# Side-chain replacements in a nanobody against a recombinase family protein

The target was a recombinase family protein from Actinomycetota, possibly a single domain of it.

Target sequence: MKPLMYGYVRVADEAQDDEINQTEGALRSFADTEGYCYATTFYEHQSGSHAAFEELTEELQRADAHYVVVLSLDHVSRHPLLRSHMLRRLEAHANALVLTVEP

Starting nanobody, with both chains numbered sequentially: QWQLVESGGGLVQAGGSLRLSCTASGFILSDYLNAWYRQTAGNEREWVAFILDERYLDYAKSVKGRFTISRDNAKNTVYLQMNSLKPEDTAVYYCATADPYLNPDEDDYYWGQGTPVTVSS

This is the structural model for those sequences.
């Protein structure tokens, strides 16, 4: 059975719908190529927010899912200290890992 | 105009405690990641702690368990409670603020002027 995979996209303030759709498409394509069942995408819209990341964490727990895909780790956070903390928080609370489309 | 003003530094004996304060004016601290860094002569600034909110805060290994970061939003002030101080904690302590979701380098941080802390043996 293919494991569940969730997408996470941080929407830049001036991002166009085309850019957002292309990013989600890349996440879905990654899941298909790598043998995952893509569940849904969580979108973080507010600058400085982690509310959607918290909702993602809760959904991973509810679904007993362990895989998140982002385009790059910048979507988690561009701040290295906060990024490391958020990744550890996912692992600790949901036993989940973040995979990246872009190396 | 934005300002960050640190206070509370000084001379303390090993095993002692100090509480550093950093008060912001011109902007709201809770909209940003707030951090403490420290620097000894000839070295780069070393991260000590950050706070974004009660669930998103952390500490450097060297201070975890001894230092506590907190924020009083009504006073627009972030604190660093430093307990069980060691001579190795001697440094100038800086308050810093950054957009939590951009990729800040030191040029993108907004810095206070620093408050010196000396821990004598």

Every structure and binding effect described here was computed rather than measured.

1. With p.Ala98Asp and p.Leu102Asp in the binder's CDR3, the target was predicted to be engaged about as well as by the template, meaning the best design so far. Asp98 rested against target His79, which alanine had only grazed, while Asp102 merely brushed target Arg78. The starting design remained the template.

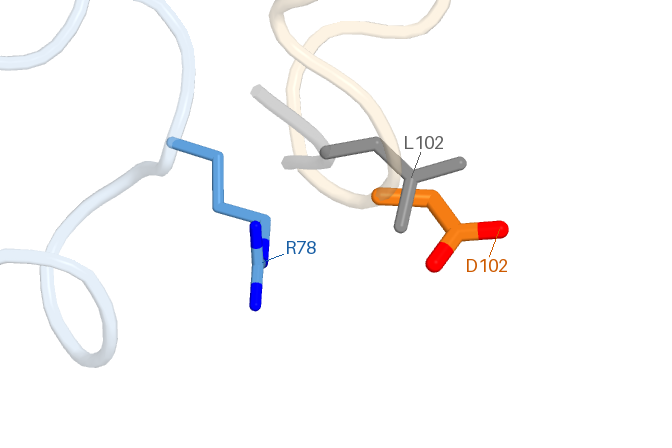
Binder p.Leu102Asp beside target Arg78, with the old side chain gray, the new one orange and the target blue. Each close-up shows one of several predicted models, with close polar atoms joined by dashes; some don't hold up in repeat predictions, and the text doesn't count them.

2. Compared with the template, the binder carrying p.Leu33His in CDR1 showed a predicted loss of affinity. Leu33 had lain against target His79. The variant could not be placed reliably, so a preference for nonpolar contact here was only an inference.

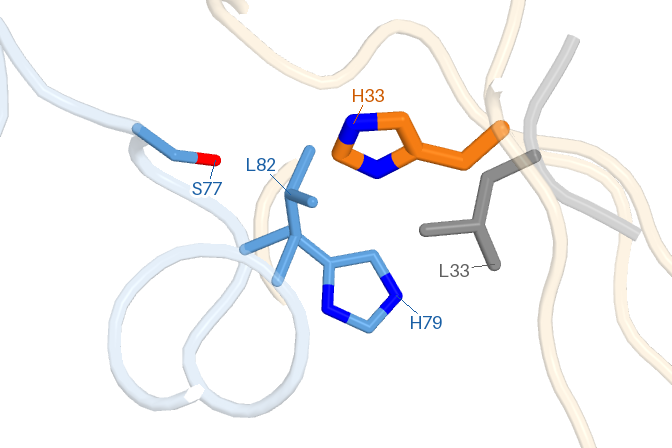
Binder p.Leu33His with target Ser77, His79 and Leu82.

3. The variant with p.Arg55Gly in CDR2 and p.Tyr101Gln in CDR3 was predicted to bind about as strongly as the template. Glycine gave up a salt bridge to target Glu54 but removed a positive charge near target Arg89. Gln101 lost most of tyrosine's packing and made a backbone hydrogen bond with target Arg78. Gains and losses may have cancelled, and neither replacement was kept.

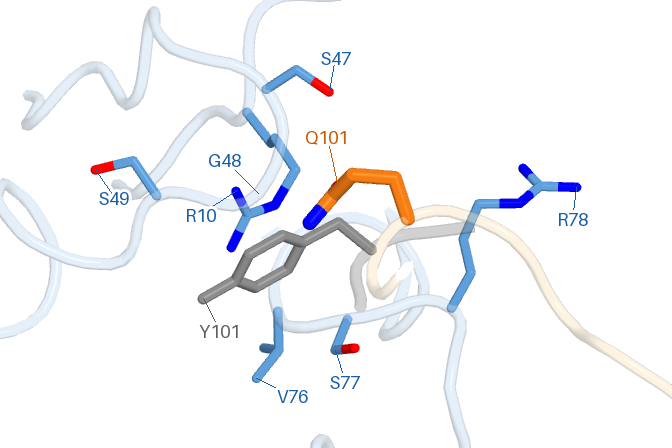
Binder p.Tyr101Gln among target Arg10, Gly48, Ser77 and Arg78.

4. With p.Leu52Tyr in CDR2, the binder's modelled grip was worse. Leu52 had made a hydrophobic contact with target Leu82. The larger, more polar tyrosine may not have fitted, though no dependable structure emerged to show this.

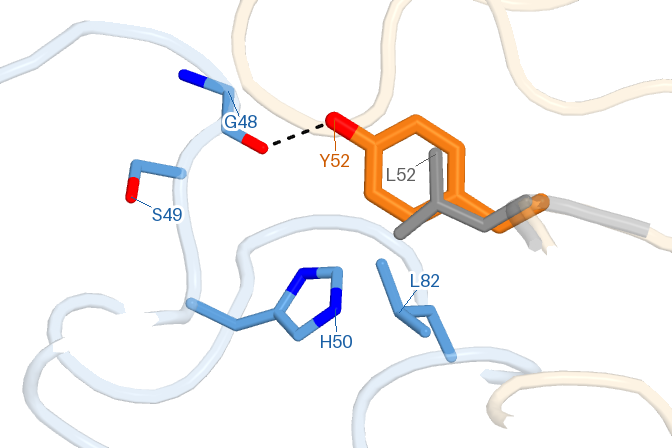
Binder p.Leu52Tyr near target Gly48, Ser49, His50 and Leu82.

5. The binder with p.Ala98Ser and p.Pro104Thr in CDR3 was a stronger predicted hit than the template. Serine's small hydroxyl group formed a hydrogen bond to target His79, which alanine's side chain could not offer. Thr104 only skimmed that histidine, where proline had packed, and binder Tyr101 lost its bond to target His50. This variant alone could not apportion the credit. It became the template.

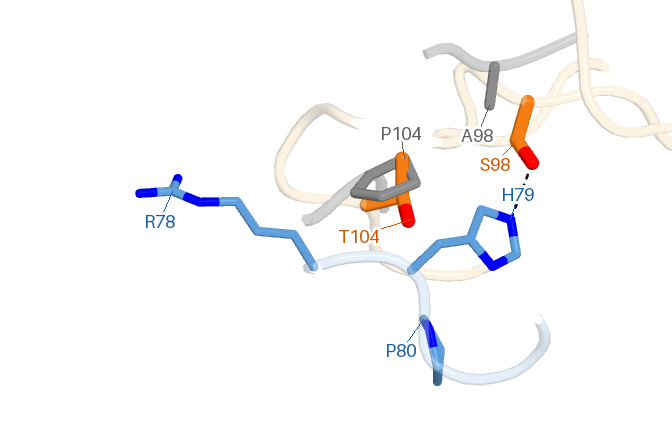
Binder p.Pro104Thr and p.Ala98Ser beside target Arg78, His79 and Pro80.

6. With p.Tyr101Met and p.Tyr109Arg in CDR3, predicted engagement was worse than for the template. Met101 preserved the packing against target Ser47 and Gly48, whereas Arg109 lost tyrosine's light touch on target His79 and Pro80. That hinted at position 109, but neither replacement was tested alone.

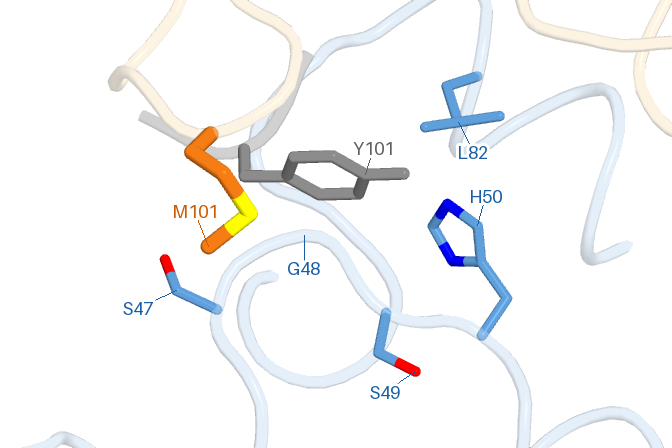
Binder p.Tyr101Met with target Ser47, Gly48 and His50.

7. Relative to the template, the binder carrying the reversion p.Thr104Pro showed essentially no change in computed affinity. Proline again leaned on target His79, and binder Tyr101 recovered its bond to target His50. Since either residue served at 104, Ser98 probably accounted for the earlier gain. The template kept Thr104.

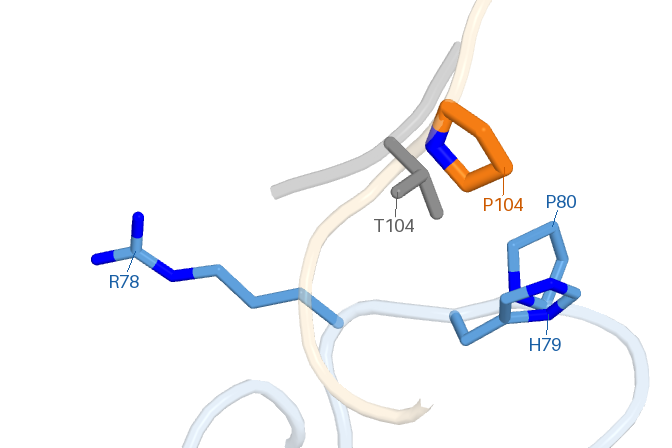
Binder p.Thr104Pro beside target Arg78, His79 and Pro80.

8. The p.Ser98Lys and p.Thr104Val variant was predicted to engage the target far less strongly than the template did. Lys98 lay against target His79 without serine's hydrogen bond, and Val104 met target Arg78. Losing that bond while bringing a long, positive side chain toward a basic loop was a plausible cause, although valine's share was unknown.

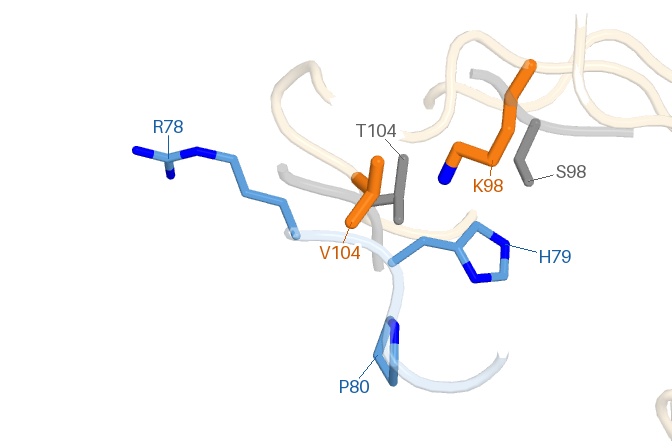
Binder p.Thr104Val and p.Ser98Lys with target Arg78, His79 and Pro80.

9. With p.Phe50Tyr in CDR2, the binder's predicted grip was far worse. The ring still covered Leu81, Leu82 and His85 on a target helix, and its added hydroxyl bonded to His85. However, binder Asp58 lost both its hydrogen bond and its packing with that histidine. The new bond apparently displaced a more useful interaction.

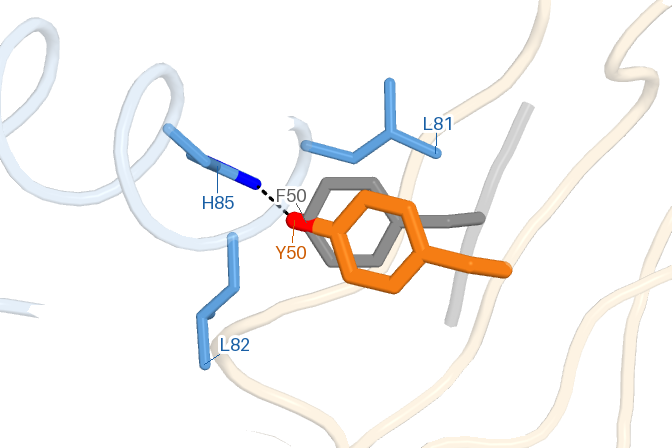
Binder p.Phe50Tyr against target Leu81, Leu82 and His85.

10. The binder with p.Tyr56Phe and p.Asp58Asn in CDR2 was a far weaker predicted hit than the template. These modest-looking replacements removed the hydroxyl that bonded to target Glu54 and the charge that paired with target Arg88. Either loss could have mattered, and the modelled complex was too uncertain to tell.

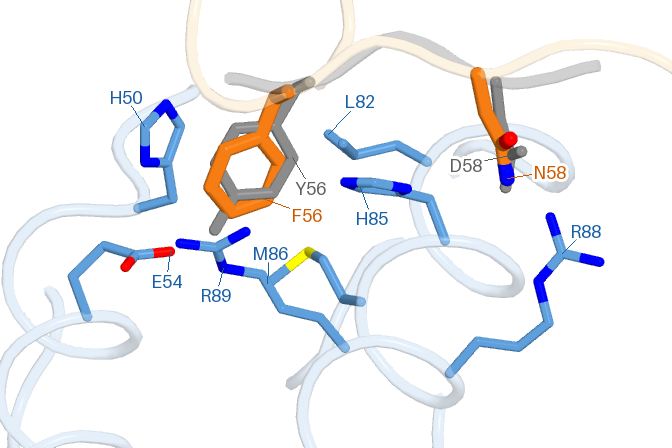
Binder p.Tyr56Phe and p.Asp58Asn near target Glu54, His85 and Arg88.

11. With p.Tyr56Ser in place, the target was predicted to be engaged about as well as by the template. Serine gave up the bond to target Glu54 and broad packing across the target's helices, while binder Pro100 gained contact with target His79. The contacts did not explain why so large a loss was tolerated. Tyr56 stayed.

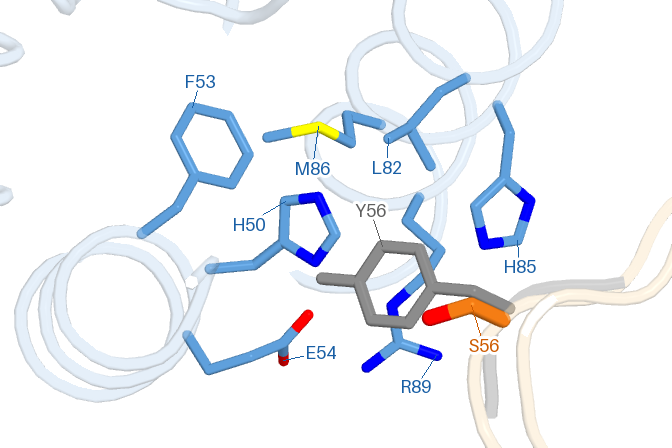
Binder p.Tyr56Ser among target His50, Glu54, His85 and Met86.

12. Compared with the template, the binder carrying p.Tyr101Leu showed about the same predicted affinity. Leucine sat against the target loop at Ser47 and Gly48 just as tyrosine had, suggesting that this template did not need an aromatic ring there. The replacement was not carried forward.

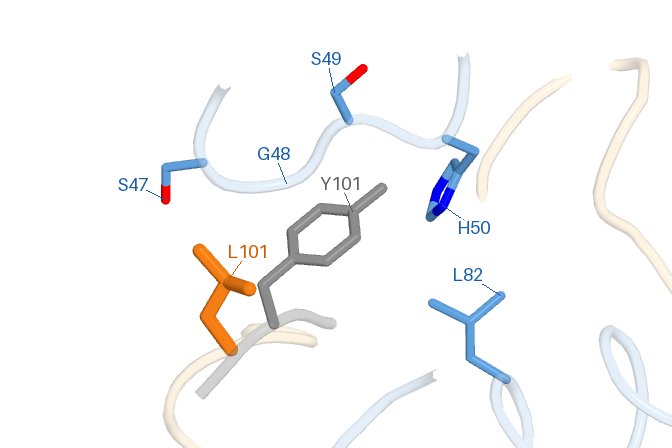
Binder p.Tyr101Leu with target Ser47, Gly48 and His50.

13. The p.Leu33Thr and p.Phe50Val variant was computed to bind far less strongly than the template. Leu33 had contacted target His79, and Phe50 had spanned target Leu81, Leu82 and His85. The smaller side chains probably left this surface poorly covered, but the variant had no trustworthy placement.

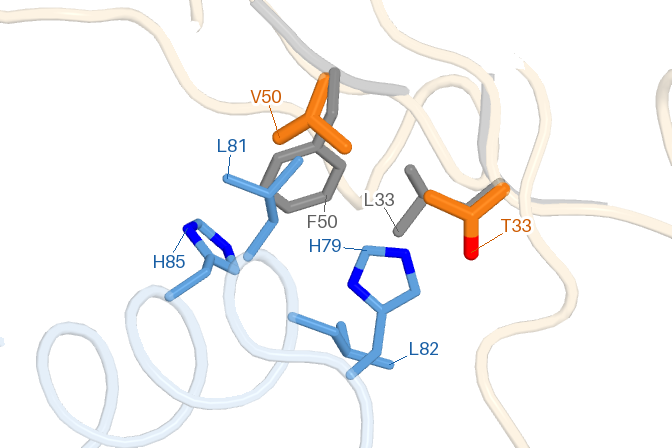
Binder p.Phe50Val and p.Leu33Thr, overlaid on the template's pose, with target His79, Leu81, Leu82 and His85.

14. With p.Asp58Glu in CDR2 and p.Leu102Glu in CDR3, the binder was predicted to grip better. Glu58 kept the hydrogen bond to target His85 but lacked the salt bridge to target Arg88. Glu102, like leucine, only grazed target Arg78 and His79, while binder Tyr101 shifted toward target Arg10 and Ser77. Extra negative charge near a basic surface may have helped, though neither replacement was isolated. Both entered the template.

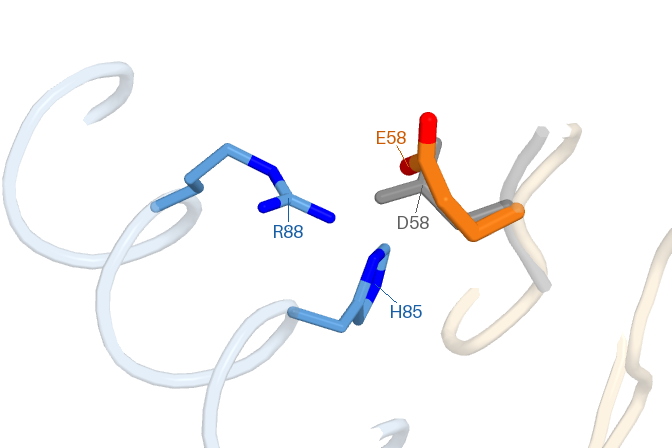
Binder p.Asp58Glu beside target His85 and Arg88.

15. The binder with p.Asp53Glu in CDR2 and p.Tyr101Phe in CDR3 was a far weaker predicted hit than the template. Both original residues had hydrogen-bonded to target His50, and neither successor did. Packing at 101 also shrank to target Gly48. Because earlier templates had tolerated losing Tyr101, the joint loss of these bonds may have been what mattered.

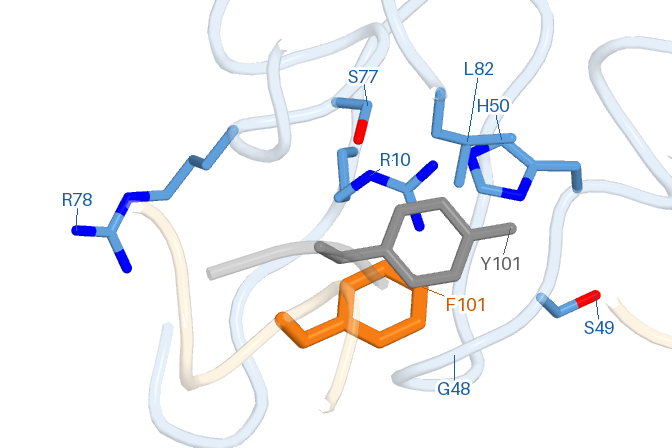
Binder p.Tyr101Phe among target Arg10, Gly48, His50 and Ser77.

16. With p.Tyr56Ser made in the current template, predicted engagement was far worse. Serine again surrendered tyrosine's broad packing and its bond to target Glu54, and this time binder Asp53 also lost its bond to target His50. The contrast with variant 11 suggested that the acquired glutamates had left the binder more dependent on Tyr56.

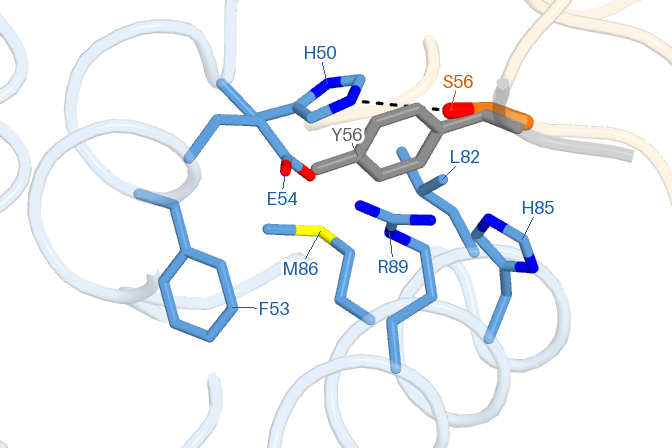
Binder p.Tyr56Ser with target His50, Glu54, Leu82 and His85.

17. Against the template, the binder carrying p.Asn103Ser in CDR3 showed a gain in predicted affinity. Asparagine had hardly reached target Arg78, whereas Ser103 bonded backbone to backbone with target His79. Neighbouring binder Glu102 gained a salt bridge to target Arg78. The smaller side chain probably let the two loops settle together, and this variant became the template.

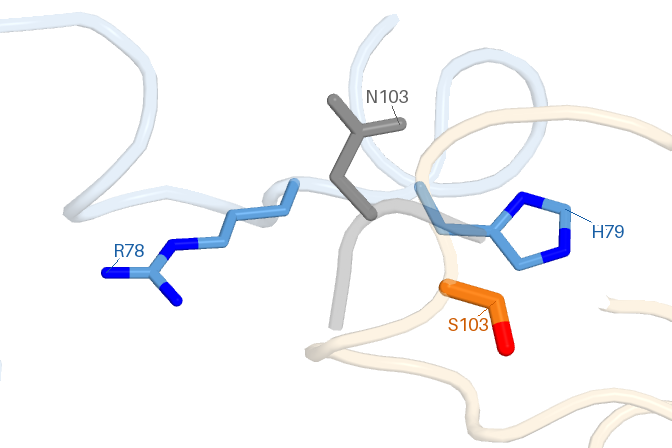
Binder p.Asn103Ser beside target Arg78 and His79.

18. The p.Thr104Leu variant was predicted to engage the target less strongly than the template did. Both side chains rested on target Arg78, so the contacts did not explain the decline. The added hydrophobic bulk found no new partner, and Thr104 stayed.

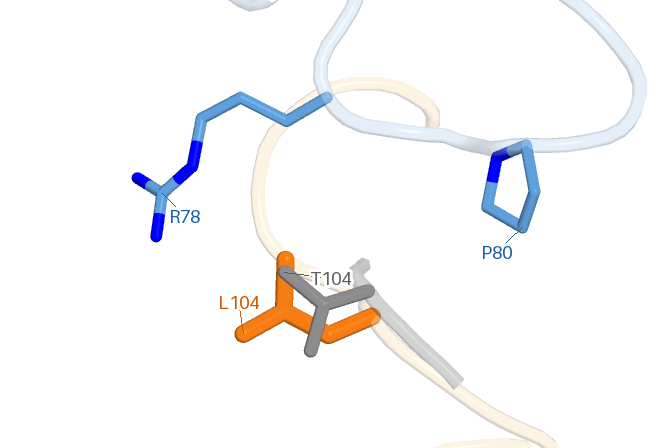
Binder p.Thr104Leu near target Arg78 and Pro80.

19. With p.Asp105Ser in CDR3, the binder's computed grip was worse. Neither residue made lasting contact with the target, yet binder Tyr101 lost its packing on target Ser77 and its backbone bond with target Arg78. Asp105, which was retained, may have acted indirectly through loop shape or charge.

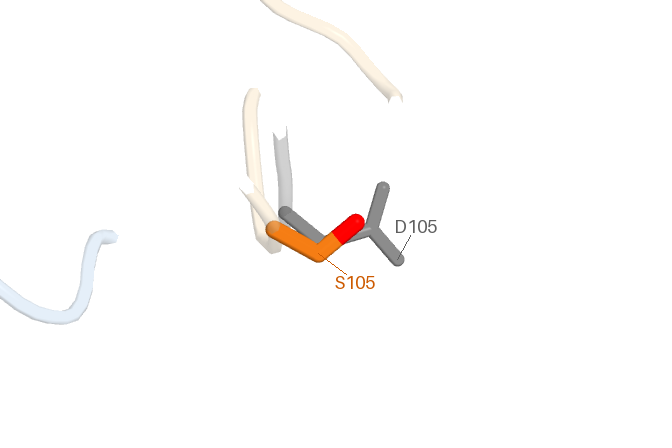
Binder p.Asp105Ser, with no target residue close enough to be drawn.

The best design was variant 17, which carried p.Asp58Glu, p.Ala98Ser, p.Leu102Glu, p.Asn103Ser and p.Pro104Thr. It was predicted to bind far better than the starting nanobody, with moderate confidence in the modelled interface.

Final sequence: QWQLVESGGGLVQAGGSLRLSCTASGFILSDYLNAWYRQTAGNEREWVAFILDERYLEYAKSVKGRFTISRDNAKNTVYLQMNSLKPEDTAVYYCATSDPYESTDEDDYYWGQGTPVTVSS

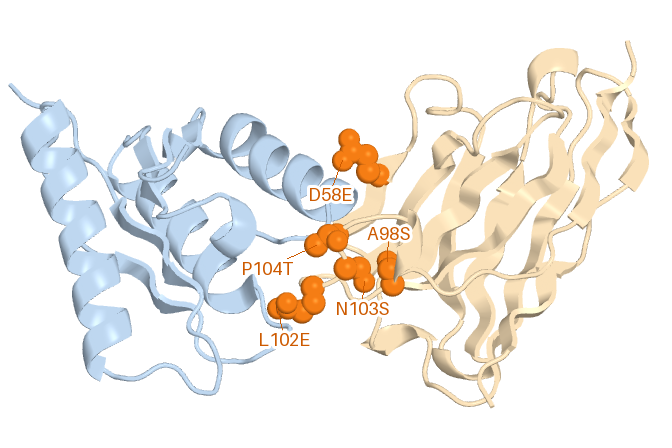
The final complex, with the target pale blue, the binder pale orange and side chains that differ from the start as orange spheres.

On the target's helices, the predictions favored nonpolar cover over Leu81, Leu82 and His85, supplied by binder Phe50, Leu52 and framework Trp47. Beside this patch they favored a large, hydrogen-bonding Tyr56 reaching target Glu54 and Arg89, and an acid at binder position 58, which in the final model engaged target His85 and Arg88.

Along the target loop from Ser77 to His79, they favored binder Leu33 for packing, small serines at 98 and 103, and Glu102 opposite target Arg78. Binder Tyr101 linked this loop to target His50, though it was replaceable in earlier templates. Threonine or proline served at binder position 104, and Asp105 was preferred to serine despite lacking steady contact.

The predictions disfavored histidine at binder position 33, tyrosine at 50 or 52, and leucine at 104. They also disfavored paired replacements that shrank the nonpolar patch or removed polar partners of target His50, Glu54, His79 or Arg88. Tolerance depended on the template, since serine at binder position 56 was predicted to be neutral in one and very costly in the next.